Side chains of a minibinder against a HicA family toxin

The surface that the binder covered was rich in basic side chains, spread over strands, a loop and a helix of the target, a type II toxin-antitoxin system HicA family toxin from a Deltaproteobacteria bacterium. All structures and binding effects described here came from a prediction model, and none was measured in a laboratory.

Target sequence: MKKEKRHEKIKNNPANVRFEEVIQWLKDWGFVLERVKGSHHILRHPETRAKLNIQKDKSGKAKPYQIRQALKVISKMEE

Starting binder, 73 residues: QEEQEKLEEAADNAIIDILDSFDEKGLEVGTMVEKLVGKRLFVTILTKDNLFIFIKDLKTGTMTVMAFPLPHQ

Predicted starting complex, target first:
């Protein structure tokens, strides 16, 4: 799936996104997995130094509030 | 430089510990904002019913927790 299509899909429905899709989305936008501790996956953007935490719940989905945080960060990168 | 990186790692660990405690208690996080100011980490978490404020001194490990009920809808 192309970067722009994935971004638009997640933006339109952030409450029901699989963890693996969120990780690929952040990689599309230049984030690199820095650290894993338990369920916590810390991603950092090497240029902006932005940092995000993504967790996978029991159903395989990412937590919606973490997706909303990522959307805010990525939206600032578009400006 | 090295001290700032240690503080950032300690802040990450503190945030993870806070979020794990919410998971253990079944408290769903609606919003979280965090800020590191010097050696102090401020974490604000909004759930359905409460506002939580965590203030952790990353050098001493001391933490203050305040909880406020949200206004009646």

The binder's first helix supplied D12, N13, I16, L19, D20 and D23, which lay across the target's R35, K37, H40, K51 and K63. Further along the binder, V29 in a loop and G30 and M32 in the first strand met the target's helical Y65, R68 and Q69. Every substitution below was made in the binder, and each mutant was compared with its parent, the best design up to that point.

1. D12S+D20G was predicted to reduce affinity greatly. Binder D12 had formed a salt bridge with the target's K51, and D20 a hydrogen bond with its H40. The mutant docked differently: S12 hydrogen-bonded to target N53 and rested against Y65, while G20 only grazed K51. Removing two acids facing a basic surface may have cost the helix its placement.

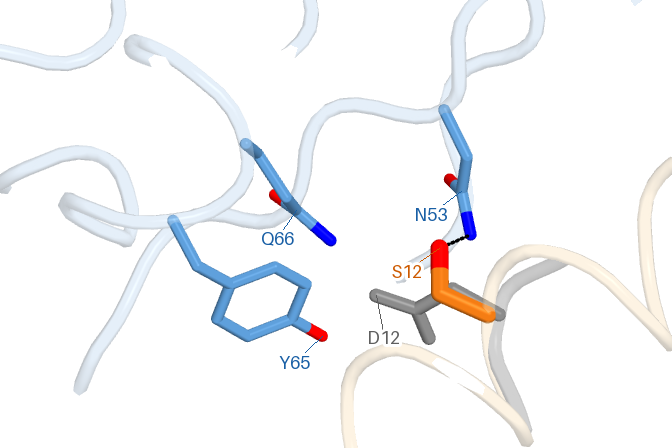
D12S with target N53, Y65 and Q66, the old binder overlaid on the new pose; in close-ups the old side chain is gray, the new one orange and target residues blue. In every panel, a dashed line is a polar contact in that particular model; a bond that most other predictions lack is treated as absent in the text.

2. The D12L+D23S mutant engaged the target less strongly than the parent in the model. The salt bridges from D12 and D23 to the target's K51 and K63 disappeared; L12 leaned on target E34 and R35, and S23 hardly reached H40 and Q55. The binder shifted, and a new salt bridge from its E9 to target R35 apparently did not compensate.

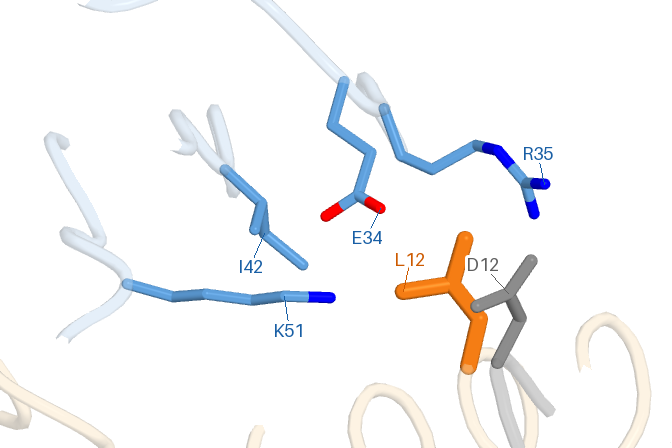
D12L with target E34, R35, I42 and K51, the old binder overlaid on the new pose.

3. D12E+D23K probably impaired binding severely. No reliable complex was predicted, so the new contacts were unknown. Glutamate kept the charge at position 12 but lengthened the side chain, while lysine put a positive charge where D23 had paired with the target's K63. Repulsion there was a plausible cause, though not an isolated one.

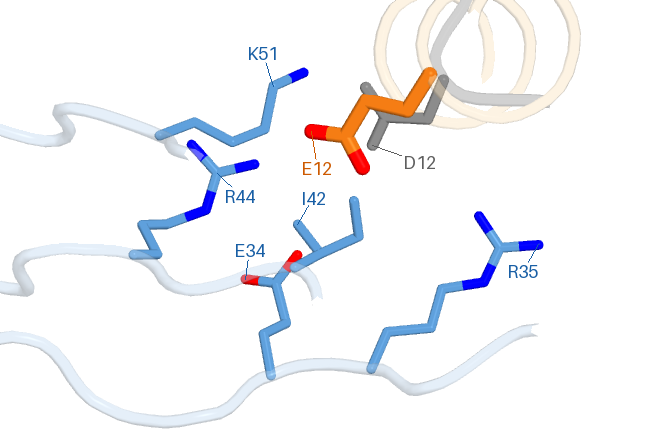
D12E overlaid on the parent's pose, near target E34, R35 and K51.

4. For predicted binding, D12P+D23Q was very harmful. The model could not place this mutant with confidence. Both acids that had paired with the target's K51 and K63 were gone, and proline, which lacks a backbone amide hydrogen, may also have distorted the helix.

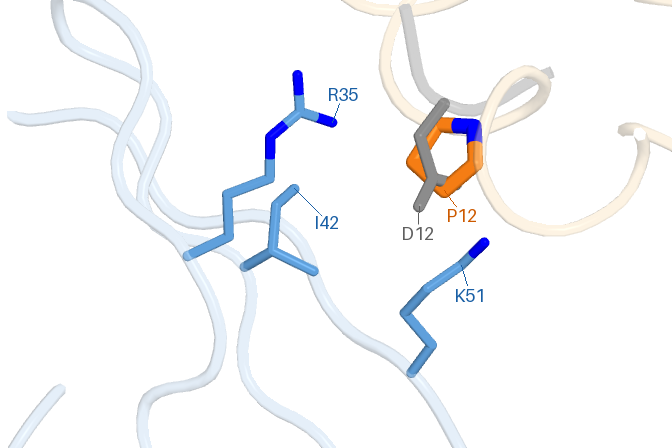
D12P overlaid on the parent's pose, near target R35, I42 and K51.

5. V29P+M32L was predicted to leave affinity about unchanged. P29 sat against the target's Y65 as valine had. L32 only brushed target Q69, giving up methionine's packing on Y65 and the backbone hydrogen bond to Q69. Binder D12 gained a salt bridge to target R35, perhaps offsetting these and other losses. The starting design remained the parent.

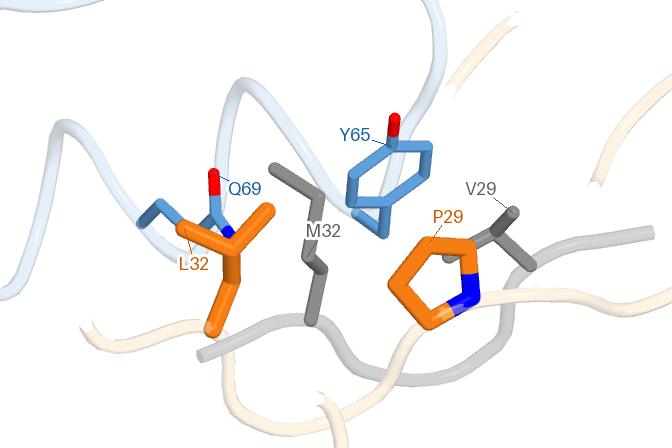
V29P+M32L beside target Y65 and Q69.

6. The D12S+D20N mutant was computed to engage the target far less strongly than the parent, with no dependable docking. Serine could not replace the salt bridge to the target's K51. Asparagine might still have hydrogen-bonded to its H40, but the pair again stripped negative charge from the helix.

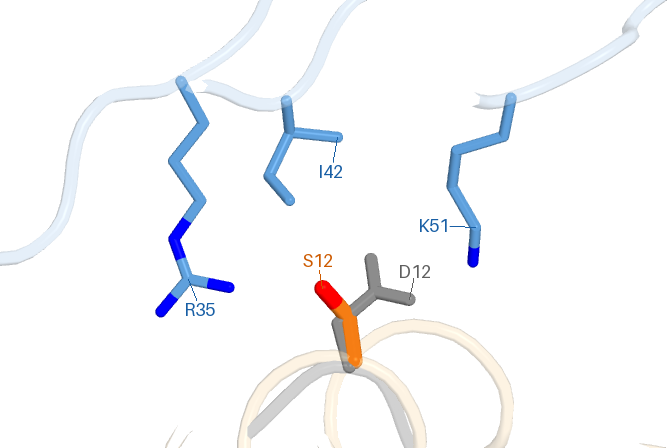
D12S overlaid on the parent's pose, near target R35, I42 and K51.

7. I16L+V29K probably weakened binding sharply. Binder I16 had lain against the target's K37 and H40, and V29 against its Y65; the mutant found no settled position. Leucine changed only the side chain's shape, whereas lysine brought positive charge toward a basic surface, but either could have been responsible.

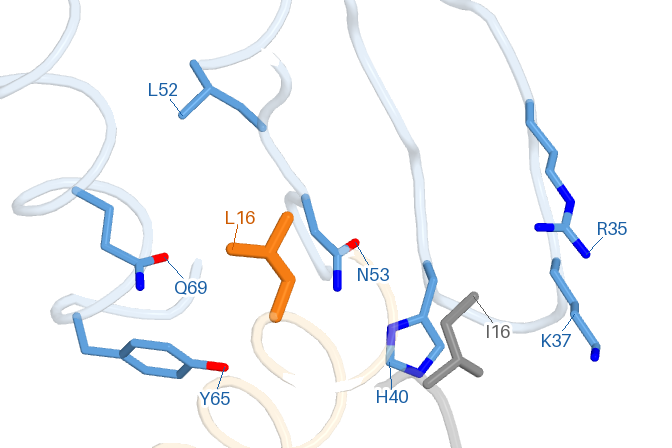
I16L overlaid on the parent's pose, near target R35, K37 and H40.

8. For modelled binding, N13Q+V29L was harmful. The longer amide at binder position 13 hydrogen-bonded to the target's K37 instead of R35. L29 kept the contact with target Y65, and binder D12 gained a salt bridge to R35. These contacts did not explain the decline.

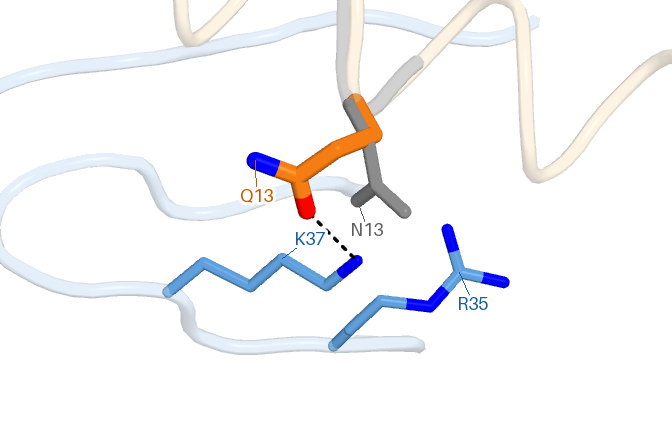
N13Q beside target R35 and K37.

9. L19D+M32P was expected to reduce affinity greatly, and its placement was uncertain. Aspartate removed the nonpolar side chain that had rested on the target's H40. Proline replaced the methionine touching target Y65 and may have disturbed the strand whose backbone bonded to Q69.

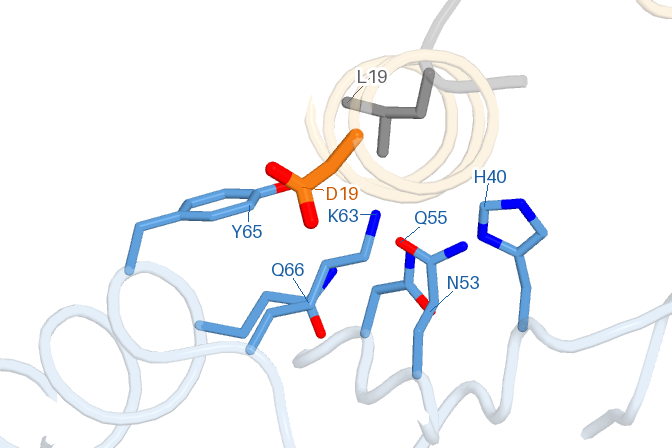
L19D overlaid on the parent's pose, near target H40, N53 and Q55.

10. The E8M+L19E mutant engaged the target far more weakly than the parent in the prediction, which gave no trustworthy complex. Binder E8 had only skimmed the target's R44 and K51, whereas L19 had packed against its H40. Both mutants with an acid at 19 fared badly, suggesting a need for nonpolar contact there, although each carried a second substitution.

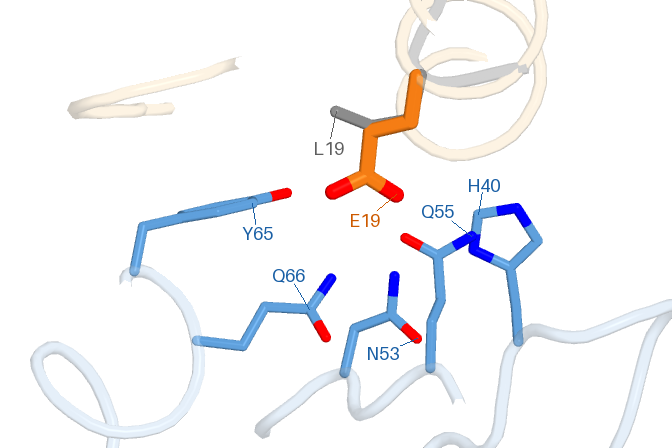
L19E overlaid on the parent's pose, near target H40, N53 and Q55.

11. N13W+I16R probably impaired binding heavily. No convincing arrangement emerged to replace N13's hydrogen bond to the target's R35 or I16's packing on its K37 and H40. Tryptophan may have been too bulky, and arginine may have been repelled by the neighbouring target bases.

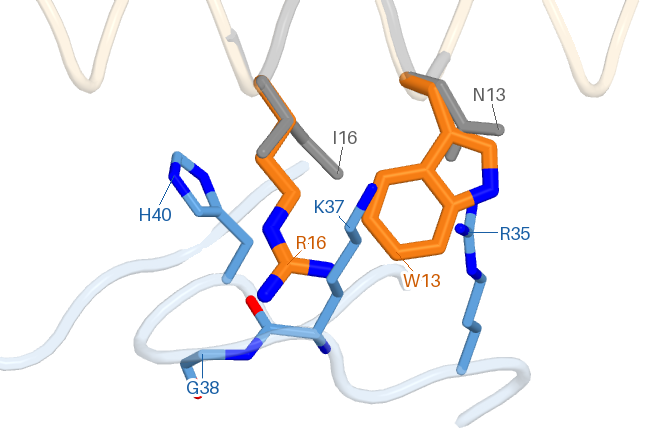
N13W+I16R overlaid on the parent's pose, near target R35, K37 and H40.

12. For computed binding, M32I+E34D was very harmful, leaving the docking unresolved. Binder M32 had met the target's Y65 and Q69, while the binder's own E34 had made no lasting contact. Branched isoleucine might have fitted poorly, or aspartate, which suits strands badly, might have weakened the fold.

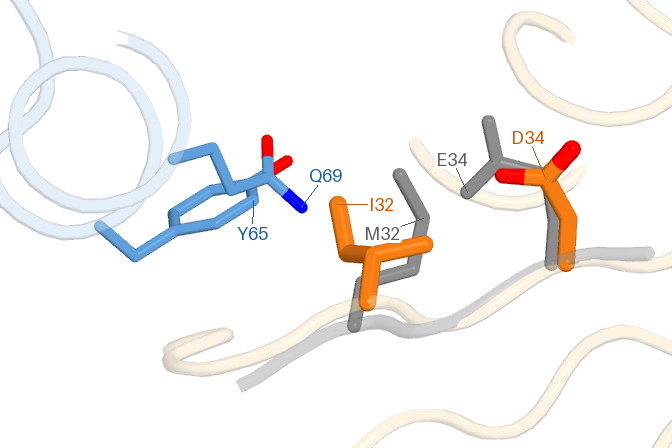
M32I+E34D overlaid on the parent's pose, near target Y65 and Q69.

13. N13D+T31E was predicted to enhance affinity. Where N13 had offered a hydrogen bond to the target's R35, the similarly sized D13 formed salt bridges with both R35 and K37. T31 had made no consistent contact, but E31 paired with target R68. Both acids complemented the basic surface, and their contributions could not be separated. This mutant became the parent.

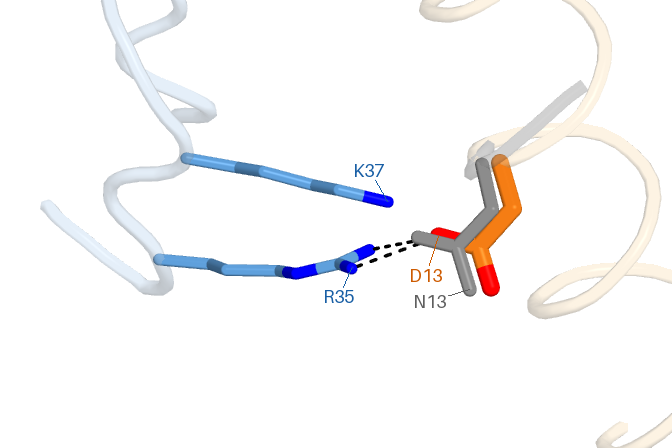
N13D beside target R35 and K37.

14. The K25R+M32K mutant was modelled as engaging the target far less strongly than the new parent. Binder position 25, in the first helix, stayed clear of the interface, and K32 lost methionine's contacts with the target's Y65 and Q69. The binder shifted, also parting V29 from target Y65 and G30 from R68. Release of this region probably mattered, though its trigger was unclear.

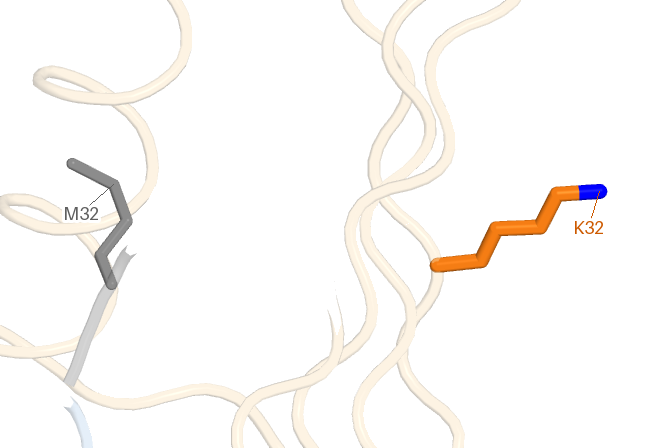
M32K, with the old binder overlaid on the new pose and no target residue near enough to draw.

15. V29P+M32E probably impaired binding. P29 again touched the target's Y65. E32 kept the backbone hydrogen bond to target Q69 and added a side-chain bond, but no longer packed against Y65. Binder D23 lost a hydrogen bond that the parent made to target Q55. Since V29P+M32L had also given up that packing at no net cost, the cause remained uncertain.

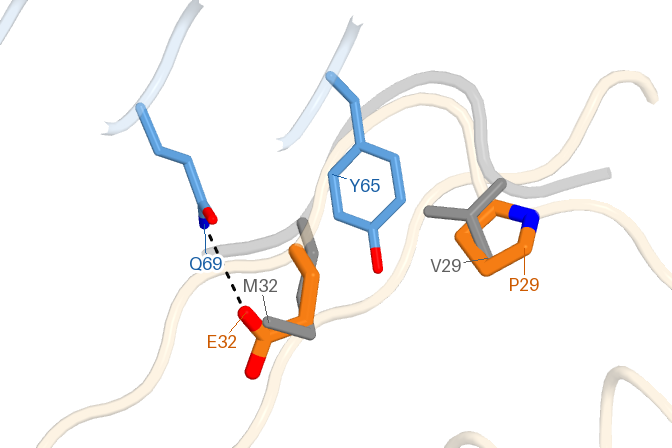
V29P+M32E beside target Y65 and Q69.

16. For predicted binding, D12S+V29A was very harmful. A29 still reached the target's Y65, but S12 lost the salt bridge to its K51 and scarcely touched R35. The links from binder D13 and D23 to target K37 and Q55 also broke. Every mutant lacking D12 had declined, suggesting that this aspartate positioned the helix, although it was never changed alone.

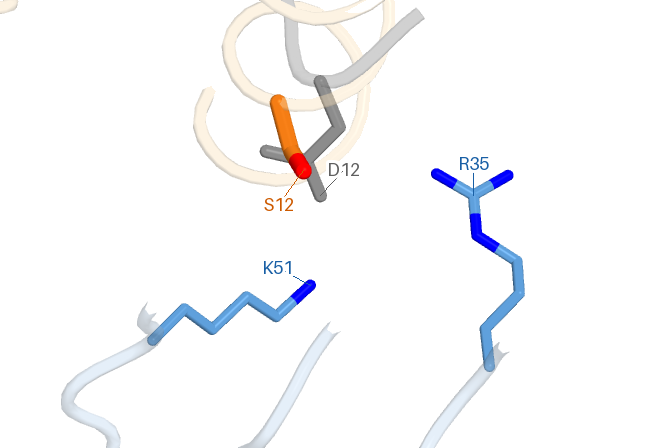
D12S beside target R35 and K51.

17. I16L+D23L was predicted to reduce affinity. L16 kept the target's H40 but traded K37 for I42. L23 barely reached target S39, giving up aspartate's salt bridge to K63 and hydrogen bond to Q55. Binder D17 took over K37 from D13. The lost polar contacts at 23 offered a likely explanation.

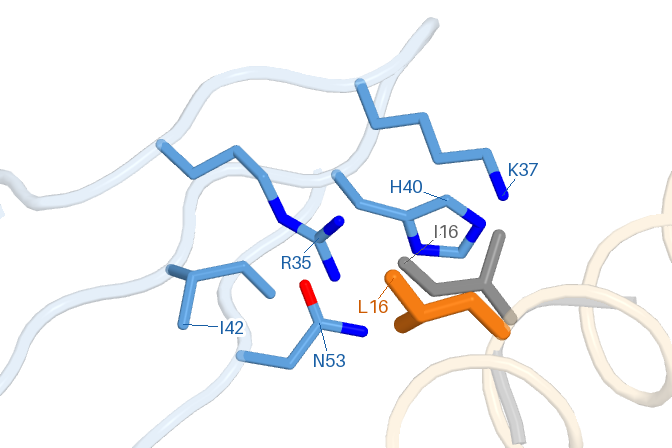
I16L beside target K37, H40 and I42.

18. The Q1N+G30T mutant engaged the target more strongly than the parent in the model. Binder position 1 made no persistent contact before or after, and T30 kept glycine's backbone hydrogen bond to the target's R68. The contacts therefore did not explain the gain; threonine, which favors strands, may have steadied the backbone. Both substitutions passed into the parent.

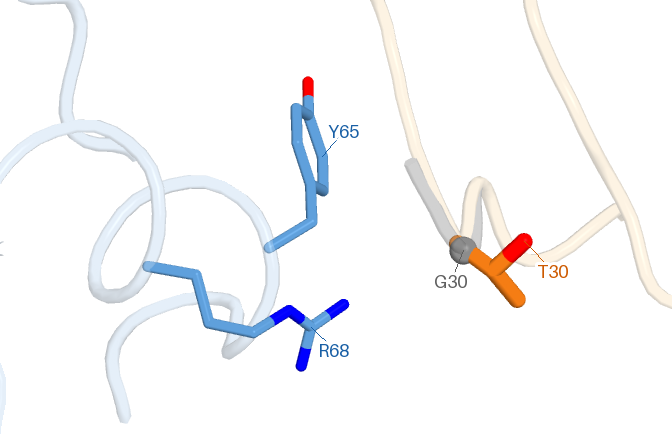
G30T beside target Y65 and R68.

19. I15V+M32K probably made little difference to binding. Binder position 15, in the first helix, stayed out of steady contact, and D12 lost its packing against the target's I42. K32 kept both methionine's contact with target Y65 and the backbone bond to Q69. Lysine could thus be accommodated here, so its charge alone seemed insufficient to explain K25R+M32K, made in an earlier parent. Neither substitution was kept.

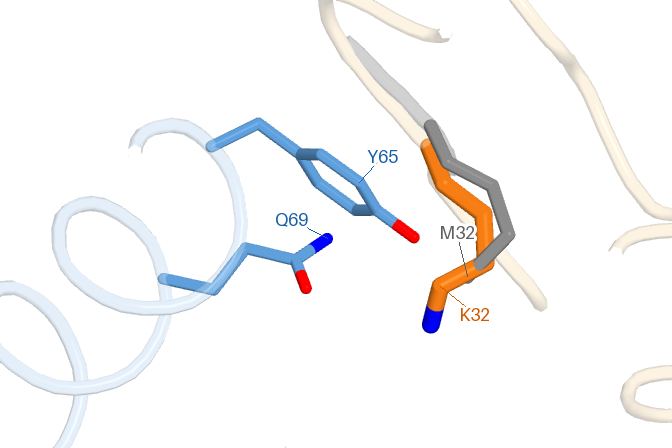
M32K beside target Y65 and Q69.

The best design was mutant 18, which carried Q1N+N13D+G30T+T31E. It was predicted to bind better than the starting design, with a confidently modelled interface.

Final binder: NEEQEKLEEAADDAIIDILDSFDEKGLEVTEMVEKLVGKRLFVTILTKDNLFIFIKDLKTGTMTVMAFPLPHQ

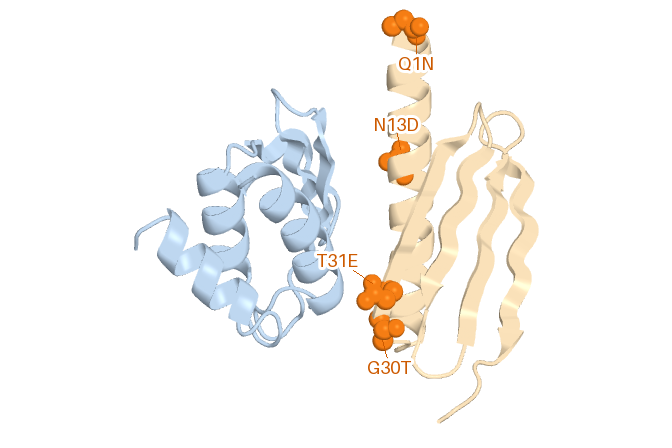
The whole final complex, with the target pale blue, the binder pale orange and side chains that differ from the start as orange spheres.

Because substitutions came in pairs, the preferences at single positions remained inferences. The predictions favored acids facing the target's bases: binder D12 against K51, D13 against R35 and K37, D23 against K63 and Q55, and E31 against R68, with D20 hydrogen-bonding to H40. Among these, they favored nonpolar binder residues, I16 on target K37 and H40 and L19 on H40. At the target's helix, they favored a compact nonpolar residue at binder 29 against Y65, threonine at 30 with its backbone bonded to R68, and a long, flexible side chain such as methionine at 32, touching Y65 while its backbone bonded to Q69. They disfavored mutants that replaced binder D12, D20 or D23, put charge at 16, 19 or 29, enlarged residue 13, or placed proline at 12 or 32.